Mutating a nanobody against a PilZ domain-containing protein

The target is a PilZ domain-containing protein from Uliginosibacterium: MLDASDKEPDCSMLTQRERERRAALRRRIDWPLLVTRTTGELLACHAVDVSEEGLRLRSAHAFAPGSLLRLRLQIPGQGECILRSRVCYQVLESDSILTGVRFEQVPPQWGDWLRMAQRC

The binder starts as this nanobody, numbered sequentially along its chain: DVQLVESGGGLVQPGGSLRLSCAASGRGFRLLTMGWFRQAPGKEREFVVAIYRGGTTDDAVSLEGRFTISRDNAKNTVYLQINSLRPEDTAVYYCASSRFWGLEPLRYPEDYDYWGQGTLVTVSS

Here is the predicted structure of the unmutated complex.
């Protein structure tokens, strides 16, 4: 008996190796992104990969695991999308911080917009 | 490009206490997850305890709370307090760090990016 949902979105249950393996299933991008913290502060950064279930963003700022973020993502050719997301992890890089998030709420058109943008 | 140097190991009697230190050099110490592992002779490296950037800690249940990690970001130093020492605690203790910080615990050696050389703790009567 195996759970057929190997794509389960709960990032909190994954080892670092499993997260790296799953990252290979994401499309690399460089899309502008605004993040709203619970304090109301707006932070400009970039989404660097995306899937149906989440994205990774790169910024100079830390976002604590478990935090809820409101993302305003610019999708080339499609416009702006609002995504409610939860921080799963951060990885310190040389000049920046890579933050992985899982979506909790997406617009009804999200799948279609993602597929259309990825055709390019 | 992070260097870790442990100190504070030595010979102690059963029931005693010992405090190990791990000095870190390099950039970004305050952003790193820090952990302690140990390796008894002839055995695999085993997880002891970790402290994440947010201050949350995770310790091996089998060690019954005798091992406490803390960090001092101003001094780029991590500490391991070992209480109620037993002969089976005899091991080389390693400080390790990871660039990763998430909701999932980091309890395996492959989760860690940088390692110290180790410090020996010997517990004997």
């Amino acid at each position: 008996m195996l759970d057929a949902s190997d794509k389960e979105p709960d990032c909190s249950m994954l080892t670092q190796r499993e997260r790296e393996r799953r990252a290979a299933l994401r499309r690399r991008i460089d899309w502008p992104l605004l993040v709203t913290r619970t304090t109301g502060e707006l932070l400009a950064c970039h989404a660097v990969d995306v899937s149906e279930e989440g994205l990774r963003l790169r910024s100079a700022h830390a976002f604590a695991p478990g935090s809820l973020l409101r993302l305003r993502l610019q999708i080339p050719g499609q416009g702006e999308c609002i995504l409610r997301s939860r921080v799963c992890y951060q990885v310190l890089e040389s000049d920046s911080i890579l933050t992985g998030v899982r979506f909790e709420q997406v617009p009804p058109q999200w799948g279609d917009w993602l597929r259309m943008a990825q055709r390019c | 490009d992070v260097q870790l140097v442990e100190s504070g190991g030595g010979l102690v009697q059963p029931g005693g206490s010992l405090r190990l230190s791990c000095a870190a050099s390099g950039r970004g110490f305050r952003l790193l997850t820090m952990g302690w592992f140990r390796q008894a002779p002839g055995k695999e490296r085993e997880f002891v305890v970790a402290i994440y950037r947010g201050g949350t800690t995770d310790d091996a249940v089998s060690l019954e709370g005798r091992f406490t990690i803390s960090r001092d970001n101003a001094k780029n130093t991590v500490y391991l307090q070992i209480n109620s020492l037993r002969p089976e605690d005899t091991a080389v203790y390693y400080c390790a760090s990871s660039r990763f910080w998430g909701l999932e615990p980091l309890r395996y050696p492959e989760d860690y990016d940088y390692w110290g050389q180790g410090t020996l703790v010997t517990v004997s009567s």

Every structure and outcome here is predicted by computation and judged at the binding interface, with nothing measured.

1. Does arginine in place of Leu31, in the nanobody's CDR1 loop, make a better binder? No, the prediction is a far worse one. Leu31 rests against Leu92 on a target strand, whereas the arginine variant cannot be placed reliably on the target. Two leucines make a natural hydrophobic pair, and a long, charged side chain probably spoils that fit.

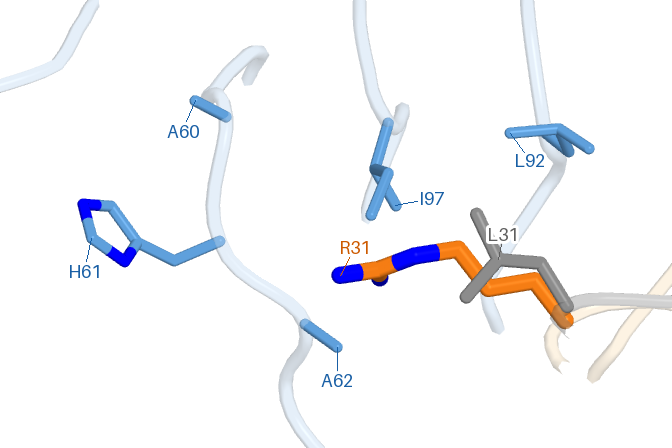
Arginine (orange) in place of Leu31 (gray), laid onto the earlier design's pose, with target residues including Ala62, Leu92 and Ile97 in blue. The close-ups each come from a single predicted structure, whose polar contacts are dashed; only those that persist from model to model count as bonds in the text.

2. What would you expect from valine in place of the neighbouring Leu32? Expect weaker binding, most likely. Leu32 only grazes the target's Leu92, yet with valine the modelled binding position becomes uncertain. So faint a contact explains little, though the shorter, beta-branched valine may support CDR1 differently.

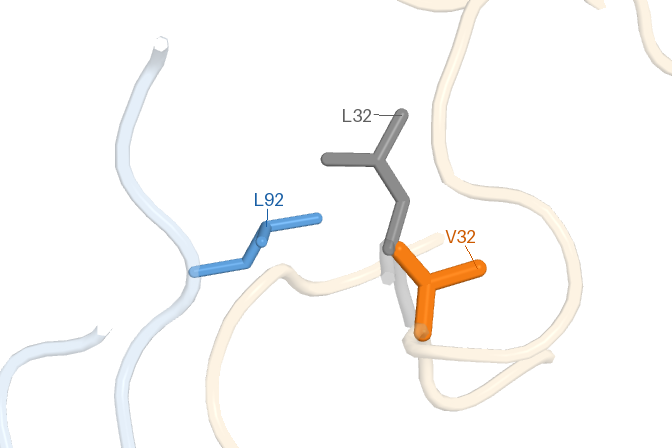
Valine in place of Leu32, beside the target's Leu92.

3. Should we worry about asparagine in place of Phe100, in CDR3, or welcome it? Worry, because binding is predicted to worsen greatly. The phenylalanine ring lies against Tyr89 and Val91 on the target strand, and with asparagine no dependable complex emerges. A small polar amide presumably cannot cover this aromatic and aliphatic patch. The starting design remains the incumbent.

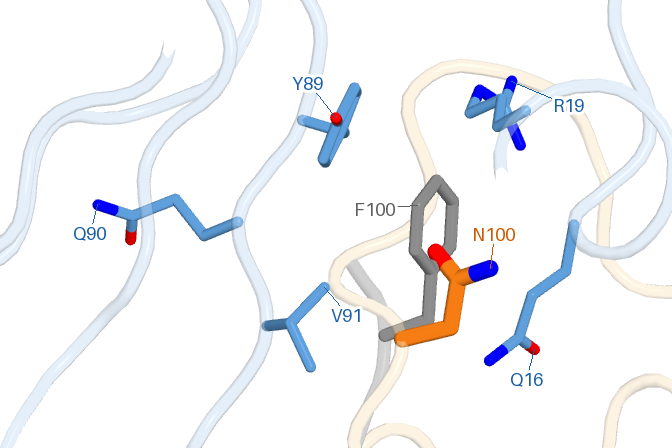
Asparagine in place of Phe100, laid onto the earlier design's pose near the target's Tyr89, Gln90 and Val91.

4. In what direction, if any, would tryptophan in place of Glu104 move binding? Upward, by prediction, and this variant becomes the incumbent. The CDR3 glutamate lies against the target's Ser12, Met13 and Leu14. Tryptophan instead meets the helical residues Cys11, Ser12 and Arg19 and reaches Tyr89 on the strand, while the binder's Leu103 gains packing against the target's Cys88. The broad indole ring seems suited to spanning helix and strand, and both arginine and tyrosine are favorable neighbours for an aromatic face.

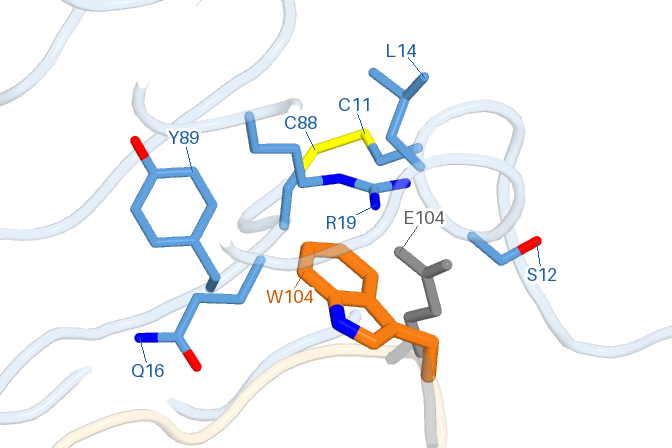
Tryptophan in place of Glu104, among target residues including Cys11, Ser12, Arg19 and Tyr89.

5. If a variant with asparagine in place of Asp111 were built, would it beat the incumbent? Probably not; it is predicted to fall far short. Asp111, in CDR3, hardly reaches the target's Gln16, yet the variant has no trustworthy position on the target. The contacts do not explain this, although the negative charge might help hold the loop in shape.

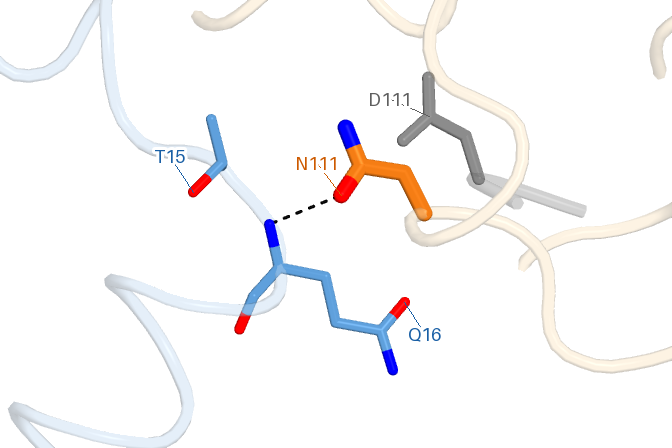
Asparagine in place of Asp111, with the target's Thr15 and Gln16.

6. Does aspartate in place of Leu103 improve the binder? No, it is computed to be much worse. This CDR3 leucine nestles against the target's Pro65 and Cys88 and makes a backbone-to-backbone hydrogen bond with Cys88. With aspartate, no convincing bound arrangement appears. The likely difficulty is that a carboxylate must give up water to sit against these largely nonpolar residues.

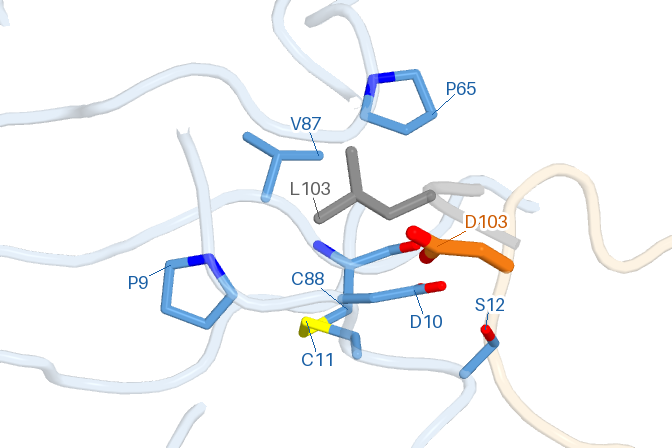
Aspartate in place of Leu103, near target residues including Cys11, Pro65 and Cys88.

7. What would you expect if the nanobody carried arginine in place of Gly28? Expect stronger binding, probably, and the mutation joins Trp104 in the incumbent. Glycine, in CDR1, scarcely meets the target's Leu92. Arginine lies along that leucine and hydrogen-bonds to the backbone of Glu93 and Ser94 in the following loop. Its hydrocarbon stem and polar tip appear to find a suitable partner each. Elsewhere, the binder's Leu103 picks up the target's Ser12, and Trp104 picks up the target's Leu14.

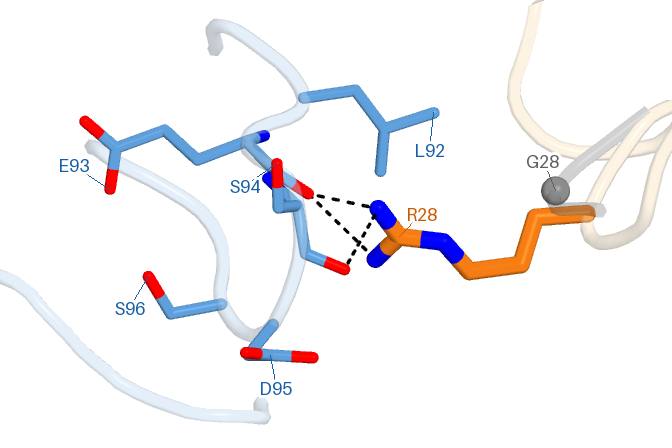
Arginine in place of Gly28, alongside the target's Leu92 through Ser96.

8. Is tyrosine in place of Phe100 cause for concern or for hope? Concern, as predicted binding weakens. Tyrosine keeps the contacts with the target's Tyr89 and Val91 and adds Arg19. However, the binder's Trp104 loses Arg19 and Tyr89 while gaining Met13, and the binder's Arg27 loses a hydrogen bond to the backbone of the target's Ser94. The added hydroxyl may crowd the tryptophan, so that a contact gained at one position costs more at others.

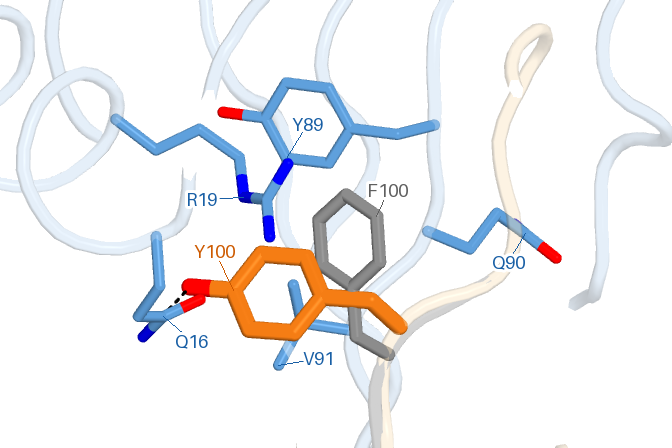
Tyrosine in place of Phe100, with target residues including Arg19, Tyr89 and Val91.

9. Which way, if at all, would binding move with tyrosine in place of Leu106? Sharply downward, in the prediction. Leu106, in CDR3, just brushes the target's Arg19, and the tyrosine variant finds no well-defined place on the target. That contact cannot account for so large a loss; perhaps leucine's shape matters to the fold of the loop itself.

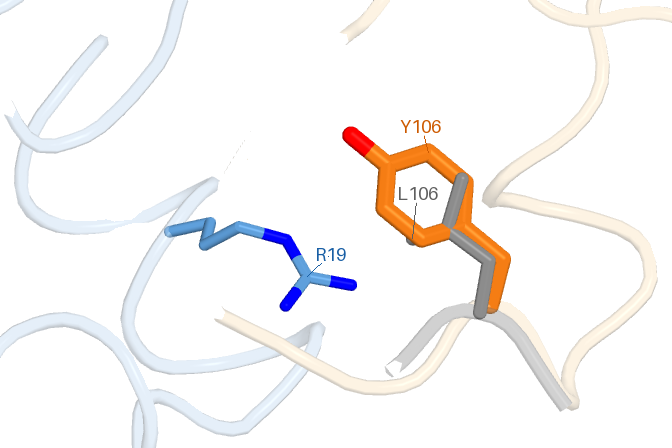
Tyrosine in place of Leu106, near the target's Arg19.

10. Would a nanobody with glutamine in place of Glu110 outdo the incumbent? Probably not; the two are predicted to be about even, and glutamate stays. This CDR3 residue makes only glancing contact with the target's Gln16, and glutamine makes no lasting contact at all. The charge here, at the fringe of the interface, apparently matters little, in contrast to the result next door at Asp111.

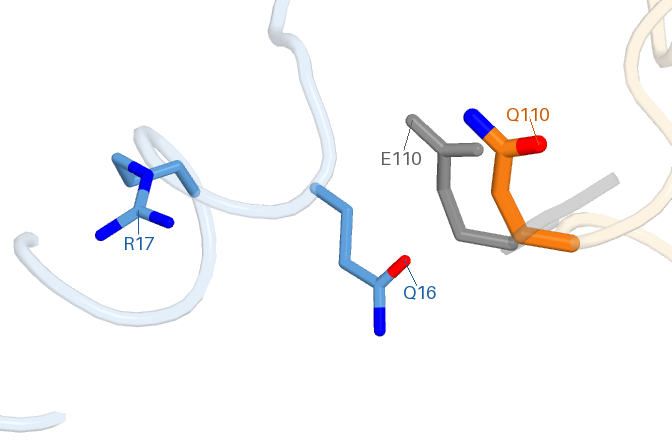
Glutamine in place of Glu110, with the target's Gln16 and Arg17.

11. Does leucine in place of Arg99 make a better binder? No, a far worse one, as modelled. Arg99, in CDR3, presses against the target's Val91 and Leu92, pairs backbone to backbone with Leu92, and also hydrogen-bonds to that backbone through its side chain. The leucine variant cannot be docked with any assurance. Although leucine suits hydrophobic neighbours, its side chain cannot donate a hydrogen bond, which plausibly explains the loss.

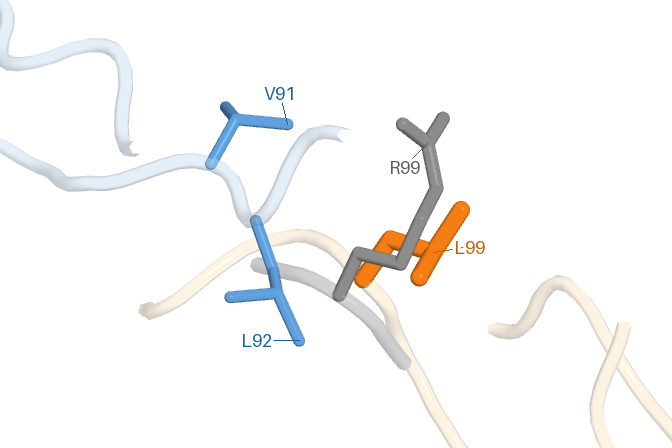
Leucine in place of Arg99, laid onto the earlier design's pose by the target's Val91 and Leu92.

12. What would you expect of tyrosine in place of Leu103? Expect weaker binding, most likely. In the incumbent, Leu103 fits among the target's Cys11, Ser12, Pro65 and Cys88. Tyrosine retains Cys11, Ser12 and Pro65 and reaches Gly66, but gives up both the packing and the backbone hydrogen bond with Cys88. The larger ring may push CDR3 off the strand. Taken with the aspartate result, this suggests a site for a nonpolar side chain of moderate size.

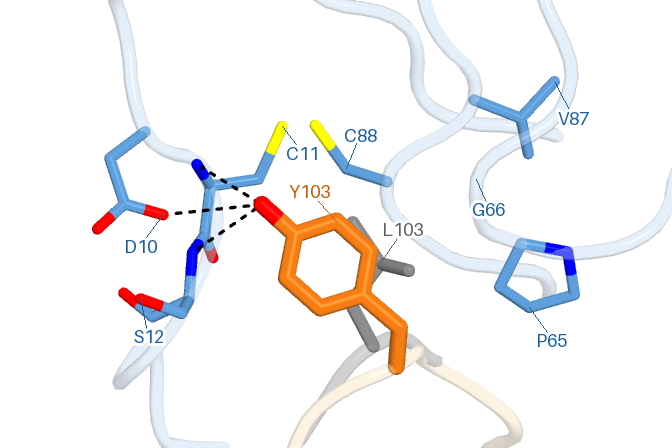
Tyrosine in place of Leu103, among target residues including Ser12, Pro65, Gly66 and Cys88.

13. Should proline in place of Leu31 worry us or encourage us? It should worry us, since predicted binding drops steeply. Leucine sits against the target's Leu92, while proline leaves the position of the whole binder in doubt. Proline has less reach and constrains the backbone, so it may also distort CDR1. Like the arginine step at this position, it points to the value of the leucine pair.

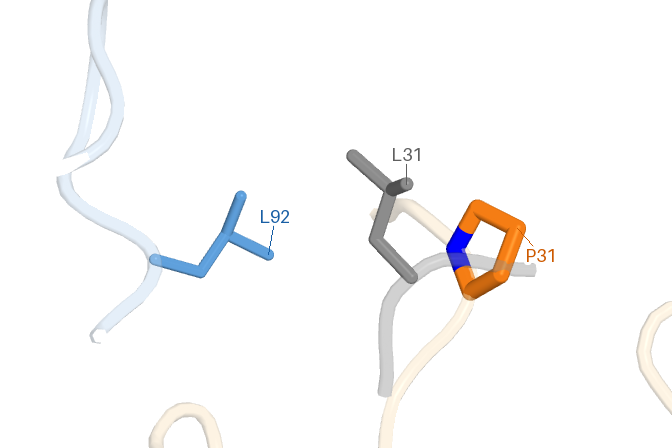
Proline in place of Leu31, laid onto the earlier design's pose beside the target's Leu92.

14. In what direction, if any, would proline in place of Leu106 shift binding? Downward, by computation. The light touch on the target's Arg19 gives way to no consistent contact. Farther off, the binder's Trp104 trades the target's Tyr89 for Met13, and the binder's Arg27 loses its hydrogen bond to the target's Ser94 backbone. As with tyrosine here, the effect seems indirect, possibly passing through the shape of CDR3.

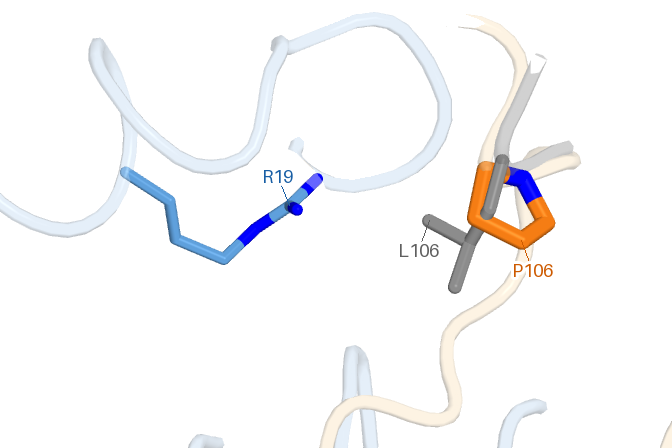
Proline in place of Leu106, near the target's Arg19.

15. If we built the variant with glutamine in place of Arg53, in CDR2, would it beat the incumbent? Most likely yes, according to the prediction, and the mutation is kept. Arginine only skims the target's Ala62 and Gln90. Glutamine forms a hydrogen bond with Gln90, and the binder's Trp101 now settles against that residue too. The shorter, neutral amide appears better matched to the space and to its amide partner.

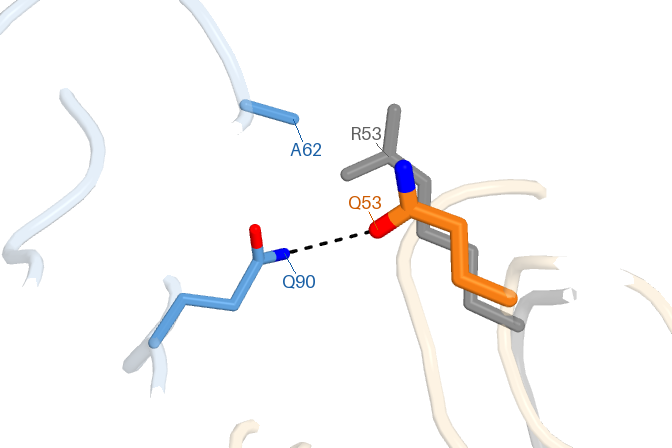
Glutamine in place of Arg53, with the target's Ala62 and Gln90.

The best design carries tryptophan in place of Glu104, arginine in place of Gly28 and glutamine in place of Arg53. It is predicted to bind far better than the start, with moderate confidence in the modelled interface: DVQLVESGGGLVQPGGSLRLSCAASGRRFRLLTMGWFRQAPGKEREFVVAIYQGGTTDDAVSLEGRFTISRDNAKNTVYLQINSLRPEDTAVYYCASSRFWGLWPLRYPEDYDYWGQGTLVTVSS

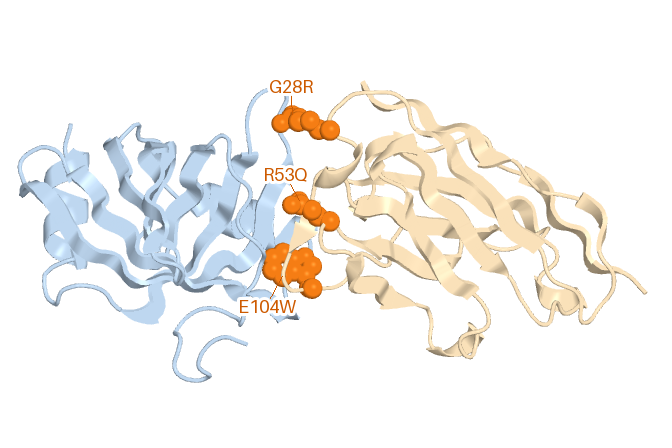
The whole final complex, with the target pale blue, the binder pale orange and the side chains that differ from the start as orange spheres.

What, then, does this target want? The predictions favor a CDR3 that pairs its backbone with the target strand, with binder Arg99 facing target Leu92, Trp101 facing Gln90, and Leu103 facing Cys88. They favor a hydrogen-bond donor at binder position 99, a plain aromatic ring at 100, a medium-sized hydrophobic side chain at 103, and a large aromatic at 104 to link helix and strand. Around this core, they favor the binder's Leu31 and Leu32 against the target's Leu92, arginine at 28 reaching the backbone of the target loop, and glutamine at 53 meeting the target's Gln90. The binder's Arg27, which like Trp101 is never varied, adds a salt bridge to the target's Asp95.

The predictions disfavor charge at the hydrophobic positions 31 and 103, a small polar residue at 100, tyrosine at 100 or 103, leucine at 99, and proline at 31. They also favor leaving the binder's Leu32, Leu106 and Asp111 alone, however little these residues touch the target.